Fitting a nanobody to a DUF721 protein

A glutamate stands out on one helix of the DUF721 domain-containing protein from Actinomycetota: a negative charge amid tryptophan, tyrosine and leucine. This mixed surface is the target for the nanobody mutated below. Every structure and change in binding here is a computed estimate, untested by experiment.

Target: MTPWQPDPPPDPGPRRLDESLDRLARGIGGPSATALGGVFTRWAEVVGEQVAAHATPLSLASGKLVVSVDHPTWATELRYLQSVVLGRLDEAVGQGVVRSLEVRVRPR

Starting binder: DVQLQASGGGSVQAGGSLRLSCVASQNLVIADLMGWYRQVPGSQRERVALIMGDMKKDAGSVEGRFTISRDNAKNSIYLQMNNLKPEDSAVYYCRAFGSGEYWGQGTQVTVSS

A model of the two together, with the target as the first chain:
Amino acid sequence: MTPWQPDPPPDPGPRRLDESLDRLARGIGGPSATALGGVFTRWAEVVGEQVAAHATPLSLASGKLVVSVDHPTWATELRYLQSVVLGRLDEAVGQGVVRSLEVRVRPR
Amino acid sequence: DVQLQASGGGSVQAGGSLRLSCVASQNLVIADLMGWYRQVPGSQRERVALIMGDMKKDAGSVEGRFTISRDNAKNSIYLQMNNLKPEDSAVYYCRAFGSGEYWGQGTQVTVSS
Repeated sequence: MTPWQPDPPPDPGPRRLDESLDRLARGIGGPSATALGGVFTRWAEVVGEQVAAHATPLSLASGKLVVSVDHPTWATELRYLQSVVLGRLDEAVGQGVVRSLEVRVRPR
Repeated sequence: DVQLQASGGGSVQAGGSLRLSCVASQNLVIADLMGWYRQVPGSQRERVALIMGDMKKDAGSVEGRFTISRDNAKNSIYLQMNNLKPEDSAVYYCRAFGSGEYWGQGTQVTVSS
């Protein structure tokens, strides 16, 4: 008989959760959790620091990325640039991981 | 106060080129939105090109003939306009979005057949 290990750490890290979601996503045919997480962790790399200072990704589900902006003008112009943003996301995390962009203005 | 000074307009023959310049009186934050717009009398201003950080897009109406660019060292944006058509005749305005919204005074572009 082999003694069992002590309890795991109380706070699972983002990498551990990401790996679990990645296995589930692959099992149902959707994008990997690593690709999905890459949208959030690499956001500033994808859109640039200047844009990331005004625009924050909130959620990604069913290919729809929801982004919050701090001013209505940023919302209007980011929607205009949607195709450019989606093209960069395709390059960074894979084709079709993000298929549409929904822009919301943060409440004042 | 940020002031925008647009220049480079003038009269050209169809098929010609012009380069518009827009210089800011103060350093514009690199993350600011900037763009070029144009207006024909009796119409609303229309977007011609936008630059947001290093992402840029020109309007479909210009059919790929116009290119926006930025030079942060000179606090400037530019609009390179190639293969100009009479339909491109308008007053061209630059716009900056930052802590506030700023417009240049406009520069006239006239394209003759």

Numbering runs sequentially along each chain, without an antibody scheme. The target's glutamate, Glu77, forms salt bridges with binder Arg47 in the framework and Arg95 in CDR3, the third binding loop. CDR1 supplies Leu33, while CDR2 lays Leu50, Met52 and Met55 across the target's helices. Each round mutates the incumbent, the best design so far.

Round 1 tries Met55Val/Phe97Pro. Binder Met55 rests against target Val51, Val84, Val85 and Arg88, and Phe97 against target Thr73 and Glu77. Relative to the incumbent, the pair makes a far poorer predicted binder. No reliable pose emerges. Valine may lack methionine's reach, or proline may distort CDR3.

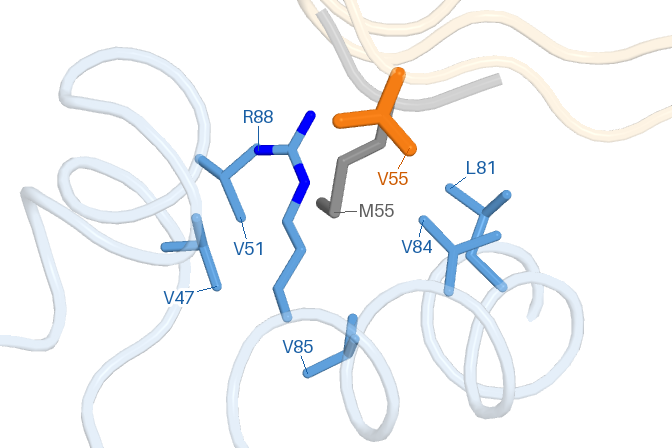
Met55Val overlaid on the earlier pose, with the old side chain gray, the new one orange and target residues, including Val51, Val84 and Arg88, blue. The close-ups each come from a single predicted structure, whose polar contacts are dashed; the text follows the consensus of the predictions, so the two can differ.

Round 2 tries Ile30Asn/Met52Leu/Lys56Ile/Lys57Gly. Binder Ile30 has no lasting contact, Met52 spans target Val51, Trp74, Glu77, Leu78 and Leu81, Lys56 grazes the surface, and Lys57 hydrogen-bonds to target Tyr80's backbone. The result is predicted to be on par with the incumbent, which stays. Leu52 keeps target Trp74, Leu78 and Leu81, while Gly57 loses the hydrogen bond, suggesting that bond is dispensable or compensated for.

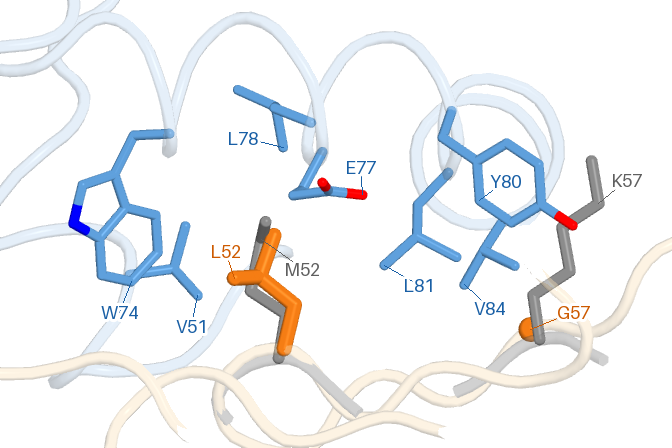
Met52Leu/Lys57Gly beside target Trp74, Leu78, Tyr80 and Leu81.

Round 3 brings Leu50His/Met55Thr. Binder Leu50 lies against target Glu77, Tyr80 and Leu81, and Met55 covers the target's valines. Swapped in, the mutations impair modeled binding. His50 hydrogen-bonds to target Glu77 and Thr55 to target Arg88, but position 55 lets go of target Val51 and Val85, and binder Asp54 loses its salt bridge to Arg88. The new polar bonds apparently cannot repay those losses.

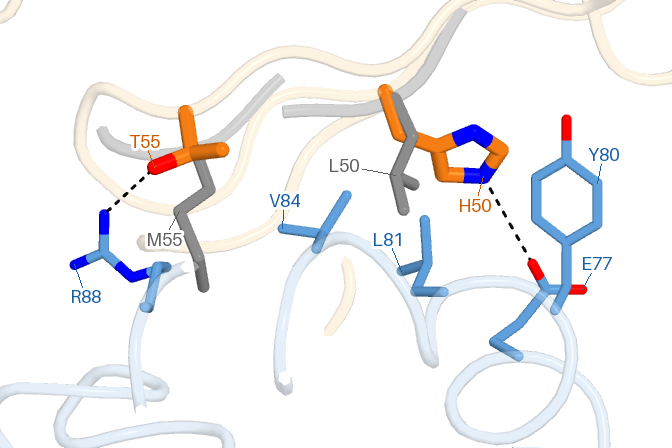
Leu50His/Met55Thr near target Glu77, Tyr80 and Arg88, with the old binder overlaid on the new pose.

Round 4 tests Asp58Glu/Arg95Asn. Binder Asp58 makes a backbone hydrogen bond to target Tyr80, and Arg95 pairs with target Glu77. The mutations make a better predicted binder, which becomes the incumbent. Glu58 only brushes Tyr80 and Asn95 has no steady partner, although binder Met55 gains target Val47. These contacts do not readily explain the improvement.

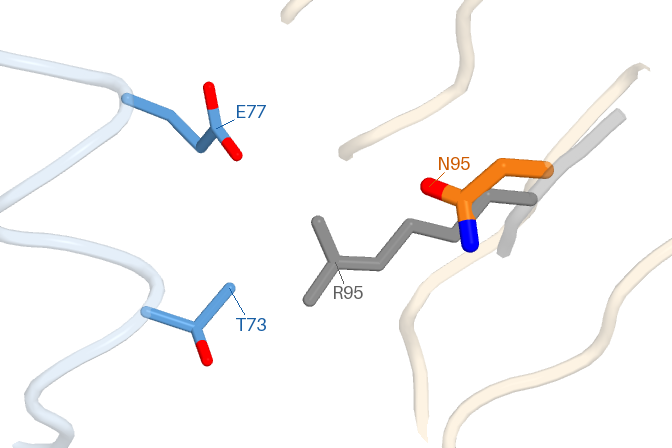
Arg95Asn beside target Thr73 and Glu77.

Round 5 tries Asp32Leu/Phe97Asn. Binder Asp32 now sits against target Gln50 and Trp74, and Phe97 against target His71 and Thr73. Expected binding is about level, so the incumbent stays. Leu32 keeps the same partners, while Asn97 merely skims Thr73. A greasier position 32 may offset the lost ring.

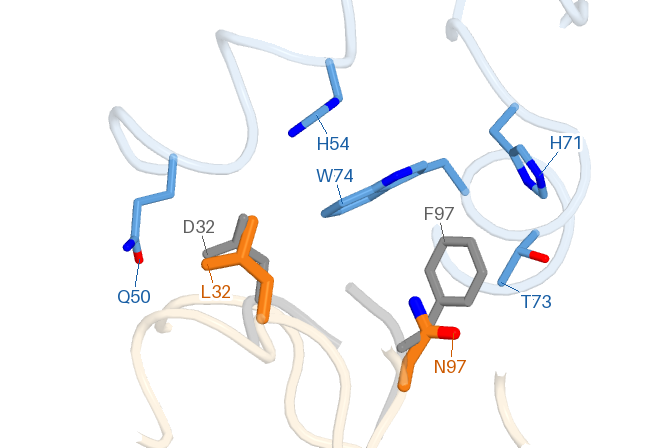
Asp32Leu/Phe97Asn with target Gln50, His71, Thr73 and Trp74.

Round 6 brings Leu33Gln/Asp54Asn/Lys57Ile. Binder Leu33 touches target Trp74 and Glu77, Asp54 holds target Arg88 by a salt bridge and a backbone hydrogen bond, and Lys57 meets target Tyr80 and Leu81. The swap severely impairs predicted binding, and the binder cannot be placed with confidence. Losing a hydrophobic contact and a charge pair together is a plausible cause.

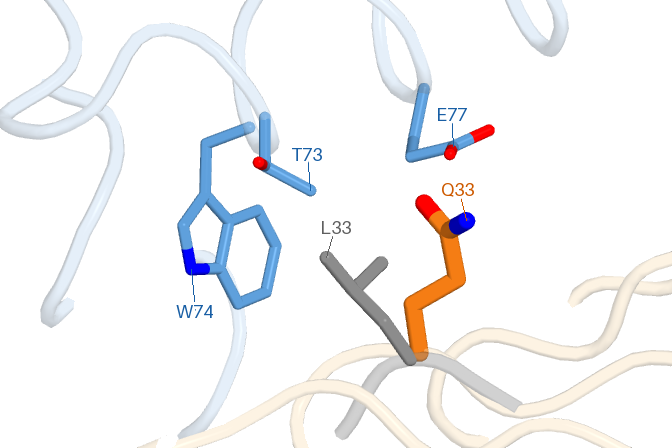
Leu33Gln overlaid on the earlier pose, near target Thr73, Trp74 and Glu77.

Round 7 combines Ile30Asn/Asp32Leu/Asn95Arg/Phe97Asn. Binder Ile30 and Asn95 lack steady partners, Asp32 meets target Gln50 and Trp74, and Phe97 meets target His71 and Thr73. The set makes a better modeled binder and is carried forward. Leu32 nestles among target Gln50, Val51, His54 and Trp74, Arg95 regains target Glu77, Asn97 touches Trp74, and Asn30 grazes Gln50. Since the mutations at 32 and 97 were neutral together in round 5, the difference lies with Arg95, Asn30 or both, most plausibly the restored salt bridge.

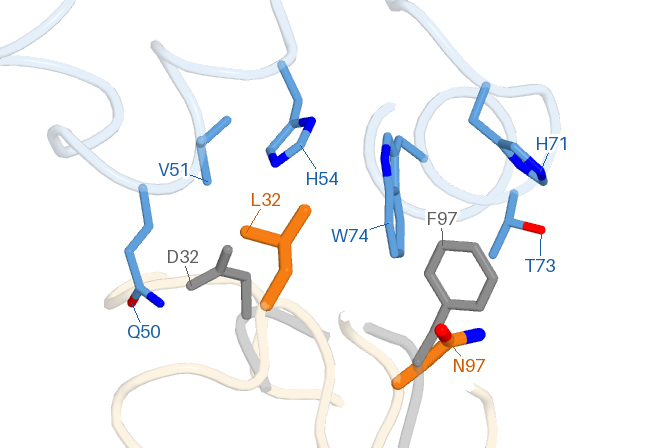
Asp32Leu/Phe97Asn among target Gln50, Val51, His54 and Trp74.

Round 8 tests Ala31Pro/Asn97His/Gly100Arg. Binder Ala31 brushes target Gln50, Asn97 touches target Trp74, and Gly100 has no stable contact. The prediction is a better binder, and it becomes the incumbent. His97 reaches target Thr73 as well as Trp74, while Pro31 and Arg100 add no contacts. The ring may fit better, or proline may steady CDR1, but their effects cannot be separated.

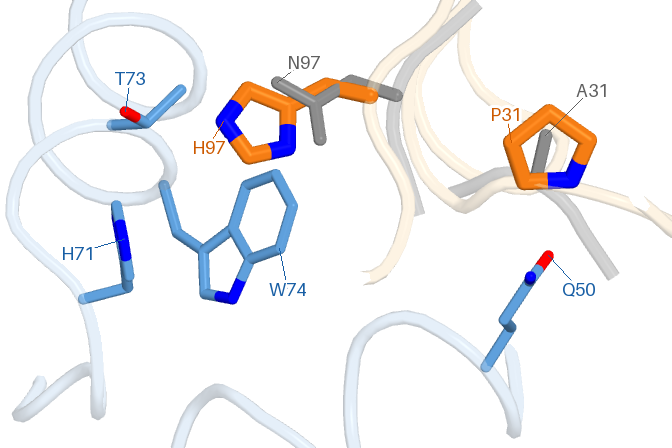
Ala31Pro/Asn97His near target Gln50, Thr73 and Trp74.

Round 9 tries Gly53His/Asp54Glu. Binder Gly53 skims target Gln50 and Val51, and Asp54 holds target Arg88. Swapped in, the pair sharply weakens computed binding. His53 meets target Gly48, but Glu54 loses both bonds to Arg88, and binder Asn30 loses the backbone hydrogen bond it makes to Gln50 in the incumbent. The charge is unchanged, so geometry is probably at fault.

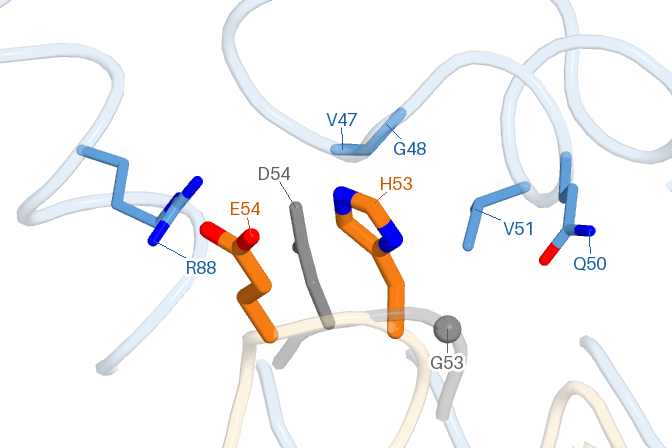
Gly53His/Asp54Glu beside target Gly48, Gln50 and Arg88.

Round 10 brings Leu50Gly/Asp54Arg/Lys56Pro/Lys57Arg. Binder Leu50 and Lys57 both touch target Tyr80, Asp54 pairs with target Arg88, and Lys56 grazes target Leu81 and Val84. These mutations make a much poorer predicted binder. Arg57 adds Leu81 and Val84, but Gly50 loses its contacts and Arg54 keeps only the backbone bond. A gap at 50 and like charges facing at 54 are likely costs.

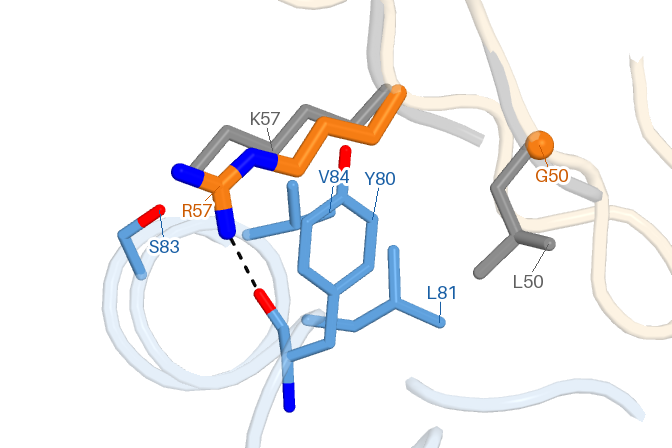
Leu50Gly/Lys57Arg near target Tyr80, Leu81 and Val84, with the old binder overlaid on the new pose.

Round 11 tests Leu32Phe/Gly53Leu/Lys57Gly/Arg95Lys. Binder Leu32 and, faintly, Gly53 contact target Gln50 and Val51, while Lys57 bonds to target Tyr80 and Arg95 to target Glu77. The variant is expected to bind far less well, and has no dependable pose. Gly57 was tolerated in round 2, so suspicion falls on the added bulk or the shorter reach of Lys95.

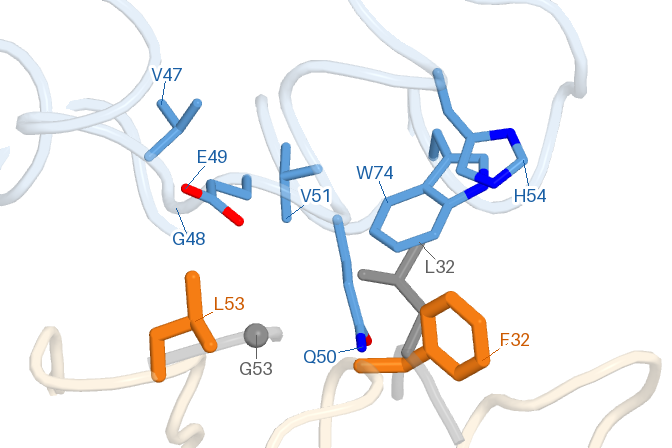
Leu32Phe/Gly53Leu with target Gln50, Val51, His54 and Trp74.

Round 12 tries Leu32Tyr/Leu50Asn/Gly53Lys. Binder Leu32 reaches from target Gln50 to Trp74, Leu50 covers target Glu77, Tyr80 and Leu81, and Gly53 skims target Val51. The swap reduces predicted binding. The binder shifts, with Tyr32 keeping only Gln50, Asn50 scarcely in contact, and Lys53 against target Val47 and Gly48. Binder Met52 leaves Trp74 and Glu77, perhaps levered away by the larger side chains.

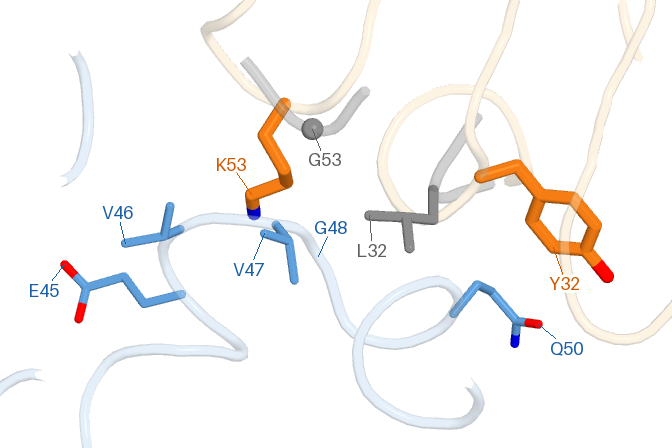
Leu32Tyr/Gly53Lys near target Val47, Gly48 and Gln50, with the old binder overlaid on the new pose.

Round 13 brings Glu58Ser/His97Tyr/Gly98Val. Binder Glu58 brushes target Tyr80, His97 rests on target Thr73 and Trp74, and Gly98 grazes that tryptophan. Relative to the incumbent, this makes a poorer modeled binder. Ser58 still brushes Tyr80, but Tyr97 loses Thr73 and Val98 has no steady contact. Bulkier residues may seat CDR3 less well.

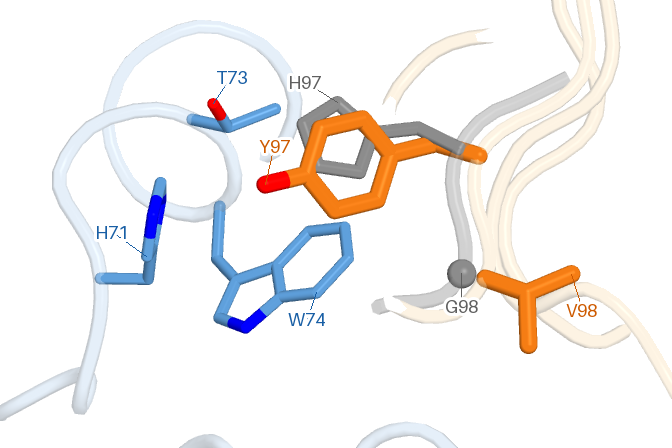
His97Tyr/Gly98Val beside target His71, Thr73 and Trp74.

Round 14 pairs Leu32Phe/Asp54Trp. Binder Leu32 contacts target Gln50, Val51, His54 and Trp74, and Asp54 holds target Arg88. The prediction is a much weaker binder. Phe32 loses Val51 and His54, while Trp54 spreads over target Val46, Val47, Gly48 and Arg88 without aspartate's bonds. Broader contact seems not to make up for the lost charge pair and leucine's fit.

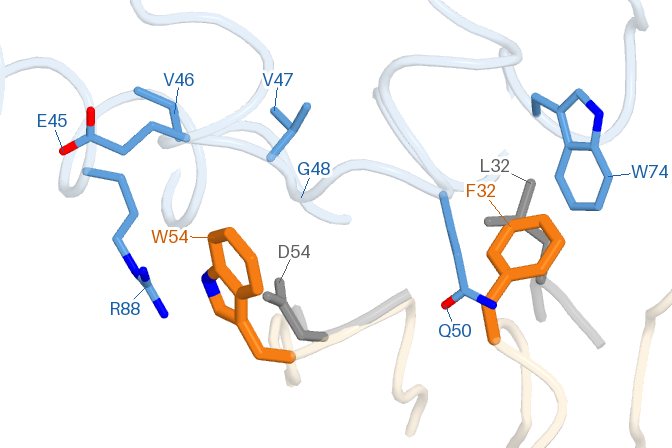
Leu32Phe/Asp54Trp among target Val47, Gln50, Trp74 and Arg88.

Round 15 tests Asn30Thr/Leu33Tyr/Lys57Met. Binder Asn30 bonds through its backbone to target Gln50, Leu33 touches target Trp74 and Glu77, and Lys57 bonds to target Tyr80. The swap greatly impairs computed binding, leaving no trustworthy pose to inspect. One possibility is that tyrosine, like glutamine earlier, fits poorly into leucine's place.

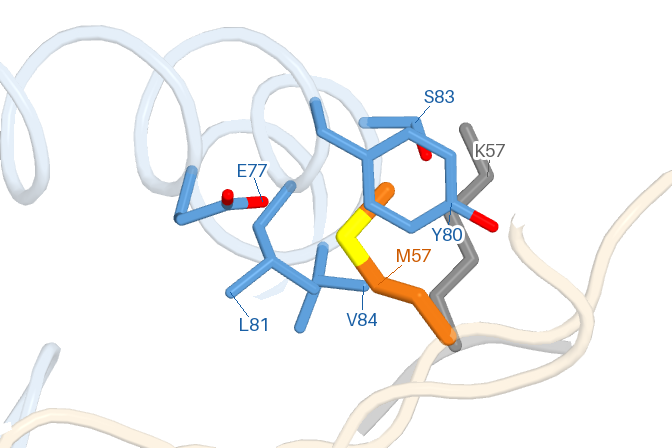
Lys57Met overlaid on the earlier pose, near target Tyr80, Leu81 and Val84.

Round 16 tries Leu32Val/Leu50Phe/Arg95Gln/Gly98Leu. Binder Leu32 and, lightly, Gly98 touch target Trp74, while Leu50 and Arg95 meet target Glu77. The set makes a far poorer predicted binder. Its placement is uncertain, so contacts offer no explanation, though reshaping both leucines while removing a salt bridge could be too much.

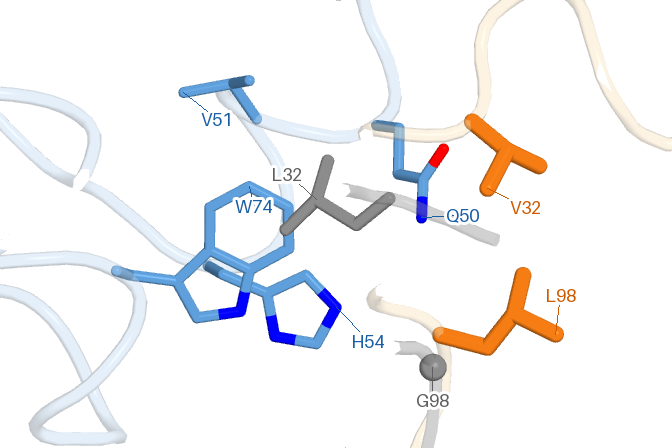
Leu32Val/Gly98Leu with target Gln50, Val51, His54 and Trp74.

The best design overall comes from round 8. It carries Ile30Asn/Ala31Pro/Asp32Leu/Asp58Glu/Phe97His/Gly100Arg, has a confidently modeled interface, and is predicted to bind far better than the start.

Final binder: DVQLQASGGGSVQAGGSLRLSCVASQNLVNPLLMGWYRQVPGSQRERVALIMGDMKKEAGSVEGRFTISRDNAKNSIYLQMNNLKPEDSAVYYCRAHGSREYWGQGTQVTVSS

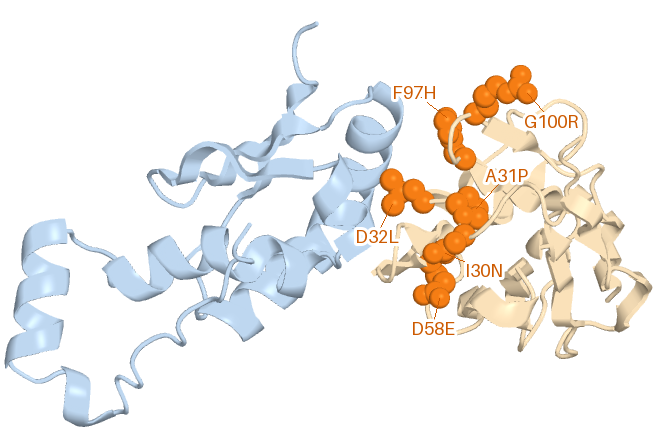
The final complex, with the target pale blue, the binder pale orange and side chains that differ from the start as orange spheres.

Mutations always came in groups, so the lessons for single positions are inferences. The predictions favor medium-sized hydrophobic side chains along the helices: binder Leu32 and Leu33 by target Trp74, Leu50 on target Tyr80 and Leu81, methionine or perhaps leucine at 52 by target Leu78, and Met55 across the target's valines. They also favor matched charges, with binder Asp54 facing target Arg88, and binder Arg47 and Arg95 facing target Glu77, although Arg47 was never varied and one improved design lacked Arg95. At the rim, binder His97 suits target Thr73 and Trp74, while Asn30 and Lys57 add hydrogen bonds.

The models argue against replacing binder Asp54, even with glutamate, and against enlarging Gly53, putting aromatic rings at 32, 33 or 50, or placing small or polar residues where Leu33, Leu50 and Met55 cover the target.